# Side-chain requirements at a nanobody interface with a peptidase S26 domain protein

The target is a peptidase S26 domain-containing protein from Alphaproteobacteria, possibly a single domain of it.

Target sequence: MSDPVVIPLSAVASQTVLVPLSSQSIQLDIAQLATGLFMNITLNGTLVMAGVLCQDRTWIVRKSYFGLPGDLVFVDTMGTDDPDYSGLGKRYLLYYQEGQNV

Starting nanobody sequence: ELQLVESGGGLVQAGGSLTVSCAASGFVRGIQGEGWSRQAPGKERELVAAIFNDGSTDYADTVKGRFTISRDNAKNTLYLQMNSLKPEDTAMYYCAKLSIGGYDVNVYWGQGTQVTVSG

Predicted starting complex, target first:
Amino acid sequence: MSDPVVIPLSAVASQTVLVPLSSQSIQLDIAQLATGLFMNITLNGTLVMAGVLCQDRTWIVRKSYFGLPGDLVFVDTMGTDDPDYSGLGKRYLLYYQEGQNV
Amino acid sequence: ELQLVESGGGLVQAGGSLTVSCAASGFVRGIQGEGWSRQAPGKERELVAAIFNDGSTDYADTVKGRFTISRDNAKNTLYLQMNSLKPEDTAMYYCAKLSIGGYDVNVYWGQGTQVTVSG
Repeated sequence: MSDPVVIPLSAVASQTVLVPLSSQSIQLDIAQLATGLFMNITLNGTLVMAGVLCQDRTWIVRKSYFGLPGDLVFVDTMGTDDPDYSGLGKRYLLYYQEGQNV
Repeated sequence: ELQLVESGGGLVQAGGSLTVSCAASGFVRGIQGEGWSRQAPGKERELVAAIFNDGSTDYADTVKGRFTISRDNAKNTLYLQMNSLKPEDTAMYYCAKLSIGGYDVNVYWGQGTQVTVSG
């Protein structure tokens, strides 16, 4: 069982993060809207999830049928609030866990 | 079951120093990081300092240069050395640990230790 990997984020309202995870090219588009923080996931150049509301301690992908052999989770390190852009990378951390969804 | 107990709080005069400690008991796998937060009366809880598995640290701007976080792995104890204390540092200080073990994601908190800075 591999250790979870932290995905570095900036405390900004909109960002794109390109990371290799599980030997795959993963693009995360993360944007703050009035109703919450939202994420798109592009796997090996193909958009596989769009408009996912990011919530505290709520796994984002949940099913391996998207071809990612793992999952993503935000954690509020100071409470139980859903993430917002101003706390990204410090209060709100994003982790990837390989083997989740198998 | 992981339990966290803070100690070392107290009354100190401005300009003084104090070390608070967080002793962990019990066992949990998947600890990713540890830290200190504080909450003053009528204010929201704020992050003070964090130390992560890779040894990197992060500090609130209001405490940089004055506070130092450290960990003694043999004693399973997290420390916060607070120097050049100011009345605005008065707060209840909490330690926390983040664990990710498979599907379970948890943040463990202590009950806090009061630090009061007079003068």

Residues are numbered sequentially along each chain, not by an antibody scheme. The site combines target strand residues Val73, Val75, Leu93 and Tyr95 with loops bearing Pro4, Arg57, Trp59, Thr77, Met78 and Lys90. All three of the nanobody's complementarity-determining regions (CDRs) touch it, as does the framework.

All structures and binding outcomes here are computed predictions, not measurements, and only experiment could confirm them. Each trial alters the best design so far, called the parent.

## CDR3 and the CDR2 salt bridge

Trial 1, Asp58→Ile/Val107→Ile, replaces an aspartate that forms a salt bridge with target Lys90 and a valine lying against target Arg57 and Thr77. The modelled interaction gets much weaker, and no reliable binding arrangement emerges. Lost charge pairing, added bulk or both could be responsible.

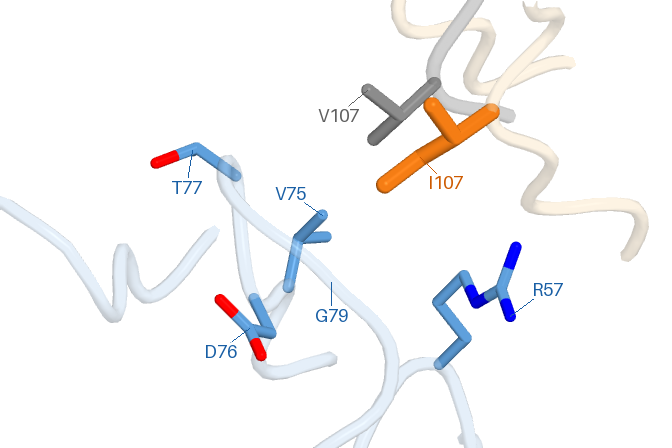
Val107→Ile near target Arg57 and Thr77, with the old side chain gray, the new one orange and target residues blue. Here and below, any dashes link polar atoms that lie close in one sampled model; only those that persist from model to model count as bonds in the text.

In trial 2, Tyr103→Gln/Val105→Leu, the original tyrosine touches target Gln100 and makes a backbone hydrogen bond to Trp59, while the valine nestles among target Arg57, Trp59, Val73 and Val75. The pair is predicted to be severely damaging. The nanobody cannot be placed with confidence, perhaps because leucine is too long for the valine's niche.

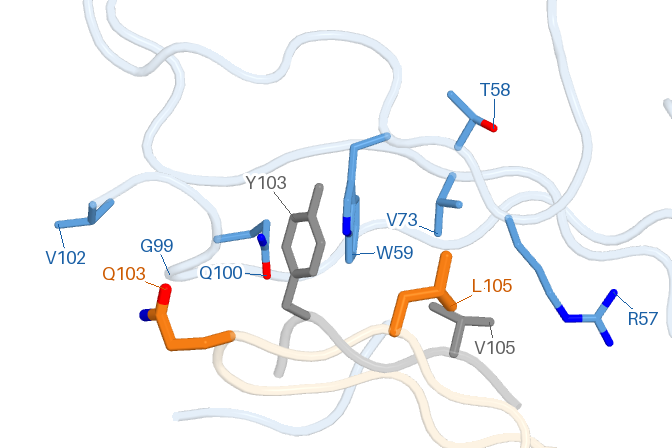
Tyr103→Gln/Val105→Leu beside target Arg57, Trp59, Val73 and Gln100.

Trial 3, Asp58→Ile/Ser99→Thr, again removes the bridge to target Lys90, and alters a serine with no lasting target contact. The modelled interaction gets weaker. Ile58 rests against the lysine, which now pairs with binder Asp61, and Thr99 stays unengaged. Binder Ser37 gains contact with target Met78, and binder Tyr103 hydrogen-bonds to the backbone of target Gln100, apparently without making up the loss. The steeper fall in trial 1 suggests that Ile107 has a cost of its own.

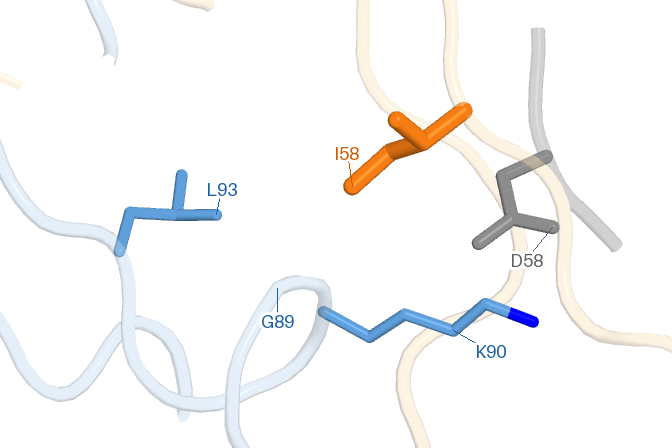
Asp58→Ile beside target Gly89, Lys90 and Leu93.

Trial 4, Gln32→Phe/Val105→Asp, changes a CDR1 glutamine touching target Pro4 and Tyr95, along with the nestled valine. A much weaker modelled interaction follows, without a trustworthy complex. Burying a carboxylate among largely nonpolar groups is probably costly even with target Arg57 nearby, though the phenylalanine may contribute.

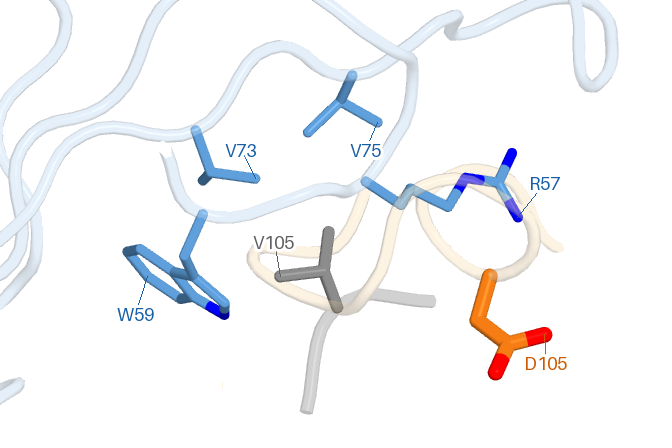
Val105→Asp, overlaid on the parent's pose, among target Arg57, Trp59, Val73 and Val75.

Trial 5, Leu98→His/Val105→Tyr, puts rings in place of the same valine and of a leucine contacting target Val75 and Tyr95. This is predicted to be highly damaging, and the binding geometry is uncertain. Polar rings may fit poorly where aliphatic side chains met the strands.

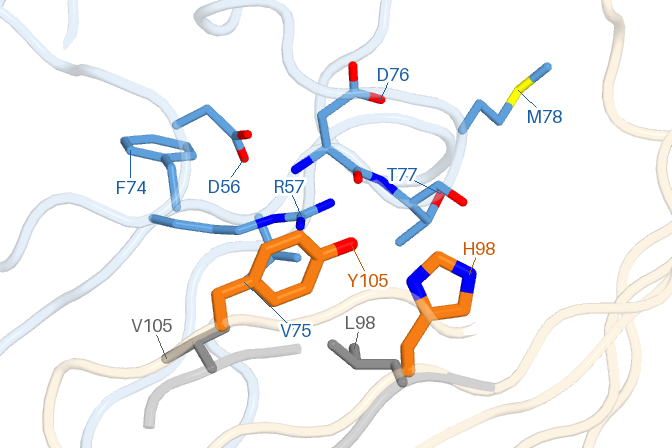
Leu98→His/Val105→Tyr, overlaid on the parent's pose, near target Arg57, Val75 and Thr77.

Trial 6, Asp58→Ser/Val107→Lys, revisits the partner of target Lys90 and the valine beside target Arg57 and Thr77. The modelled interaction weakens sharply, leaving no dependable contacts to inspect. Both swaps make the binder more positive near basic target residues, a plausible penalty.

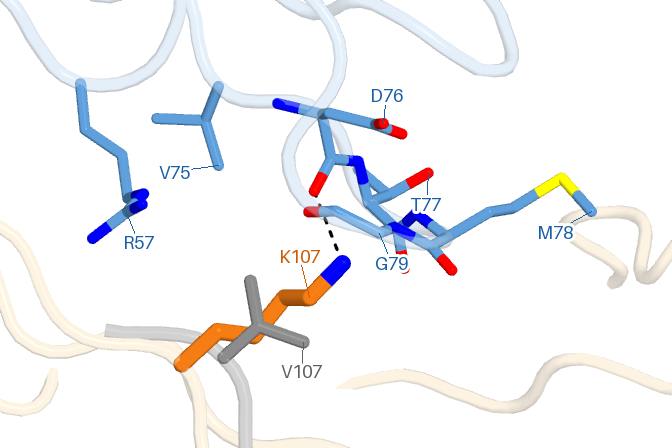
Val107→Lys near target Arg57, Asp76 and Thr77.

Trial 7, Tyr103→Asn/Val105→Leu, changes both CDR3 residues that meet target Trp59. Once more the modelled interaction gets far weaker, with no settled placement. Leu105, shared with trial 2, is a suspect, but both trials also remove the tyrosine.

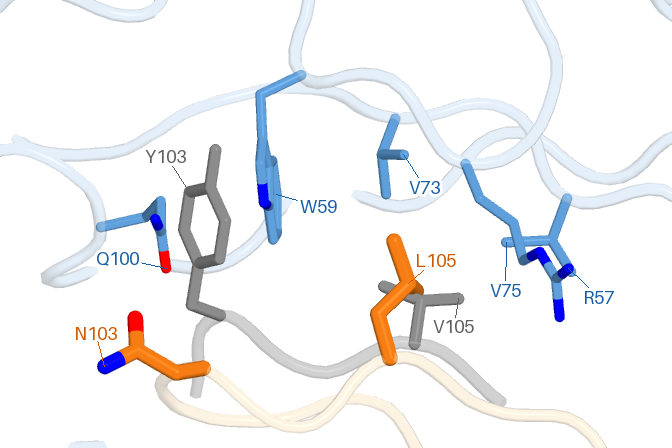
Tyr103→Asn/Val105→Leu beside target Trp59, Val73, Val75 and Gln100.

Trial 8, Gln32→Val/Val105→Trp, shortens the side chain against target Pro4 and Tyr95 and greatly enlarges the one against target Val73 and Val75. The combination is predicted to be very damaging. No convincing complex forms, as might be expected if the indole ring lacks room.

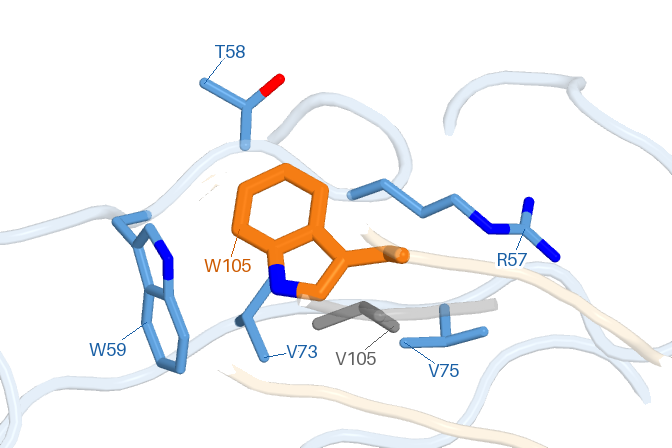
Val105→Trp among target Arg57, Trp59, Val73 and Val75.

## The edge at target Trp59

Trial 9, Gln32→Val/Tyr103→Thr, repeats that CDR1 swap and replaces the tyrosine adjoining target Trp59 and Gln100. The pair is predicted to be tolerated but brings no gain, so the starting design remains the parent. Val32 keeps the glutamine's contacts and adds a backbone hydrogen bond to target Tyr95, while binder Leu98 shifts from target Tyr95 to Thr77. Thr103 retains the backbone bond to target Trp59. Tolerance of Val32 here points to Trp105 as the problem in trial 8.

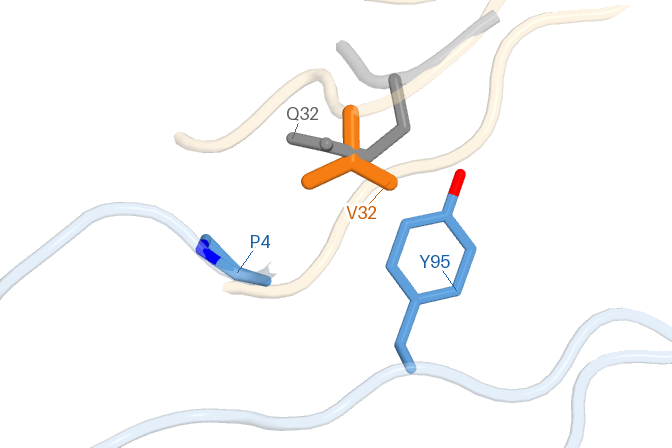
Gln32→Val beside target Pro4 and Tyr95.

In trial 10, Tyr59→Gln/Tyr103→His, the first tyrosine only grazes target Lys90 and the second meets target Trp59 and Gln100. The modelled interaction is essentially unchanged, and neither swap is kept. Gln59 makes no persistent contact, and His103 preserves the backbone bond, which seems not to require tyrosine.

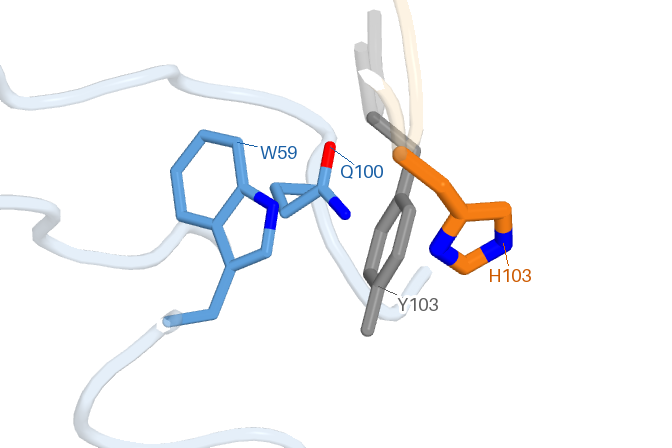
Tyr103→His beside target Trp59 and Gln100.

Trial 11, Tyr103→Arg/Val105→Ile, gives one neighbour of target Trp59 a positive charge and the other an extra carbon. The modelled interaction gets much weaker, and the nanobody's position becomes unreliable. Since position 103 has accepted other side chains, even isoleucine may overfill the niche at 105.

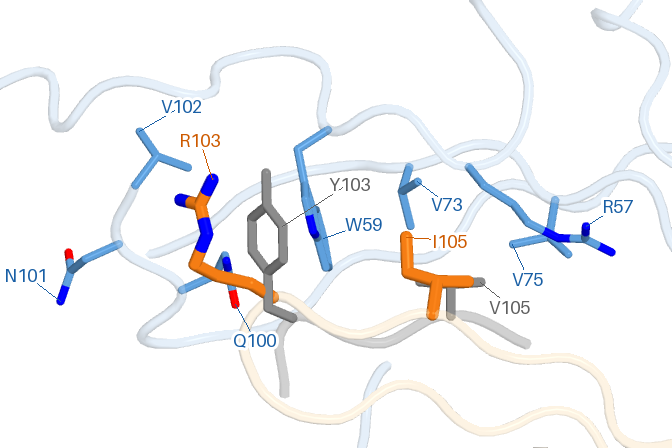
Tyr103→Arg/Val105→Ile near target Arg57, Trp59, Val75 and Asn101.

Trial 12, Asp58→Gly/Tyr103→Leu, removes the carboxylate facing target Lys90 and the ring touching target Gln100. These swaps are predicted to be strongly damaging and yield no credible structure. The missing salt bridge and a more flexible CDR2 could explain this, although leucine may share the blame.

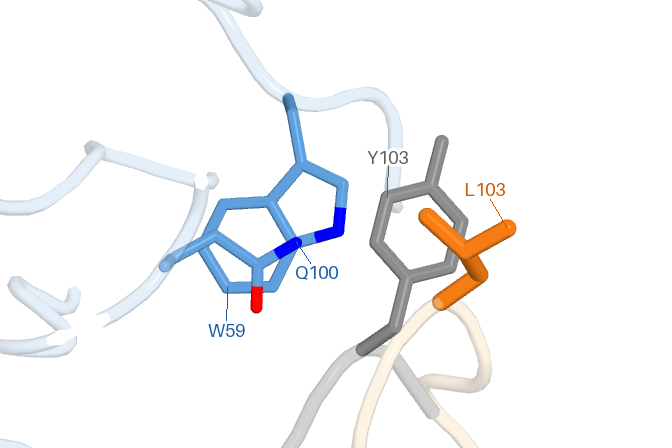
Tyr103→Leu beside target Trp59 and Gln100.

## CDR1 and the surface around target Thr77

Trial 13, Gly30→Asn/Gly33→Trp, adds side chains at two CDR1 positions lacking any sustained target contact. The modelled interaction gets much stronger, and this variant becomes the parent. Trp33 lies against target Thr77 and Leu93, while binder Phe52 and Trp109 gain contacts with target Val6 and Gly79, respectively. Asn30 stays unengaged. The indole probably covers previously unused surface, but an effect of Asn30 on loop shape cannot be excluded.

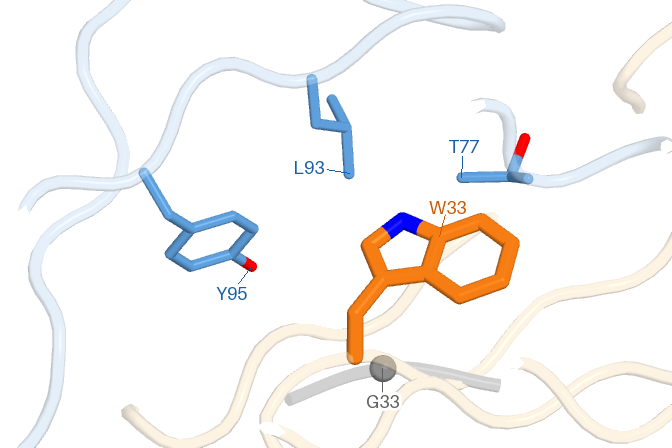
Gly33→Trp beside target Thr77, Leu93 and Tyr95.

Trial 14, Trp33→Gln/Val107→Ile, replaces that indole and the valine against target Arg57 and Thr77. The change is predicted to be severely damaging. Gln33 hydrogen-bonds to target Tyr95 but loses the tryptophan's contacts. Ile107 trades target Arg57 for Val75, which binder Val105 no longer touches, and several other contacts shift. Lost aromatic packing and crowding within CDR3 are both plausible causes.

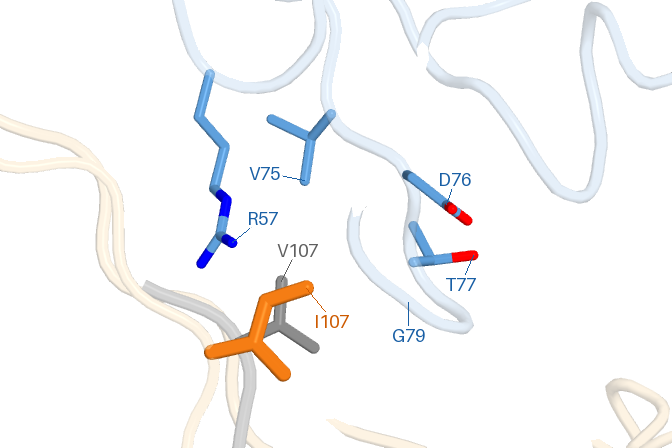
Val107→Ile near target Arg57, Val75 and Thr77.

## The tip and base of CDR3

Trial 15, Gly101→Leu/Tyr103→Arg, alters a glycine without a regular target partner and the tyrosine at target Trp59 and Gln100. The pair is predicted to be advantageous, and both swaps join the parent. Arg103 keeps the backbone bond, lies against target Trp59 and Asn101, and hydrogen-bonds to the latter. Its long aliphatic stem and polar tip seem suited to this mixed surface, although Leu101, which makes no stable contact, could help indirectly. The result also casts further suspicion on Ile105 in trial 11.

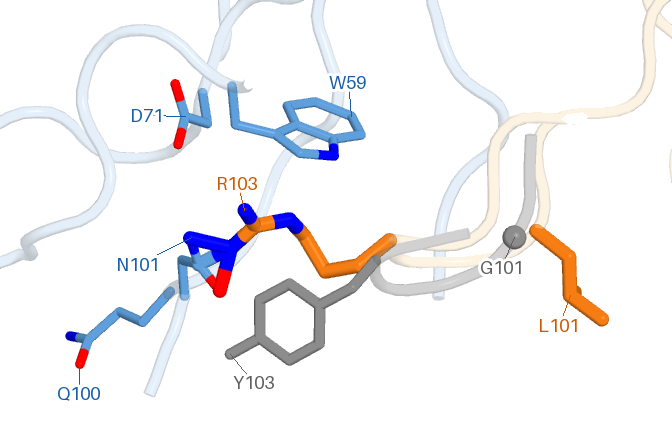
Gly101→Leu/Tyr103→Arg near target Trp59, Asp71, Gln100 and Asn101.

Trial 16, Tyr59→Lys/Leu98→Ile, replaces a tyrosine that in this parent has a backbone hydrogen bond to target Lys90, and the leucine on target Val75 and Tyr95. The modelled interaction stays about level, and the parent is retained. Lys59 merely brushes target Lys90, Ile98 keeps only target Val75, and binder Val107 loses target Thr77. The contacts do not explain why these losses cost so little.

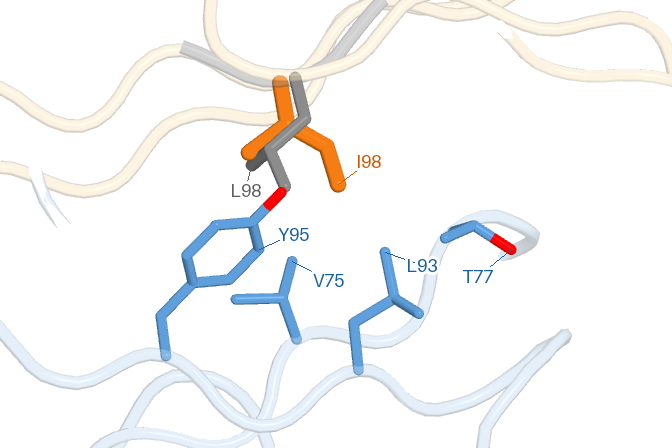
Leu98→Ile near target Val75, Thr77 and Tyr95.

Trial 17, Leu98→Lys/Arg103→Leu, replaces the same leucine and the arginine engaging target Trp59 and Asn101. The modelled interaction gets far weaker, with no well-defined complex. A charge against the hydrophobic strands and the loss of arginine's polar tip may each contribute.

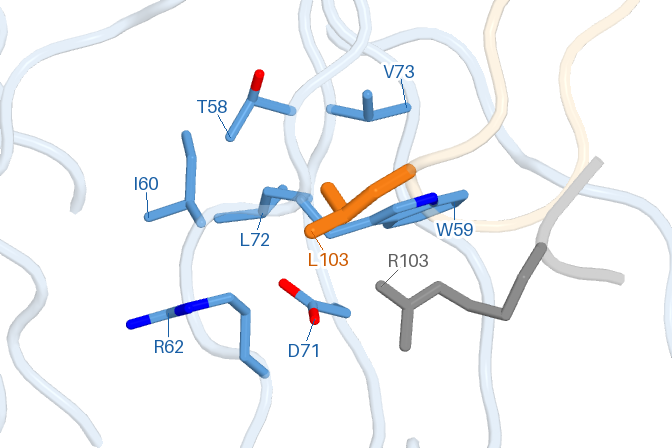
Arg103→Leu, overlaid on the parent's pose, near target Trp59, Arg62 and Asp71.

## The interface as a whole

The best design is that of trial 15, carrying Gly30→Asn/Gly33→Trp/Gly101→Leu/Tyr103→Arg. Its interface is confidently predicted, and its modelled interaction is much stronger than the starting nanobody's.

Final sequence: ELQLVESGGGLVQAGGSLTVSCAASGFVRNIQWEGWSRQAPGKERELVAAIFNDGSTDYADTVKGRFTISRDNAKNTLYLQMNSLKPEDTAMYYCAKLSILGRDVNVYWGQGTQVTVSG

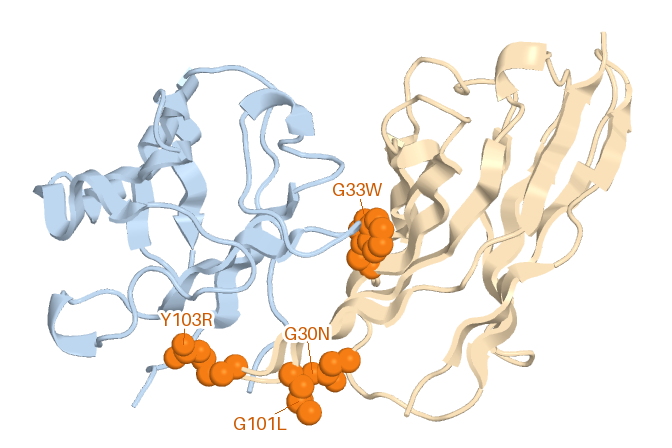
The final complex, with the target pale blue, the binder pale orange and side chains that differ from the start as orange spheres.

The predictions favor a hydrophobic centre with polar contacts at its rim. Binder Leu98, Ile100 and Val105 cover the surface around target Val75 and Tyr95, while framework Ser37, Arg45, Leu47 and Trp109, none of them varied, surround target Met78. Tryptophan is favored at binder position 33, against target Thr77 and Leu93, and arginine at 103, against target Trp59 and Asn101, though each arrived with a second swap. Aspartate at 58 complements target Lys90. Binder positions 32, 59 and 103 allow some variety, and 98 accepts isoleucine.

The predictions also favor keeping compact valines at 105 and 107, since every variant altering either fares far worse. With the caveat that all swaps were tested in pairs, they argue against extra bulk or charge at those two positions, polar or charged residues at 98, and removal of the acid at 58.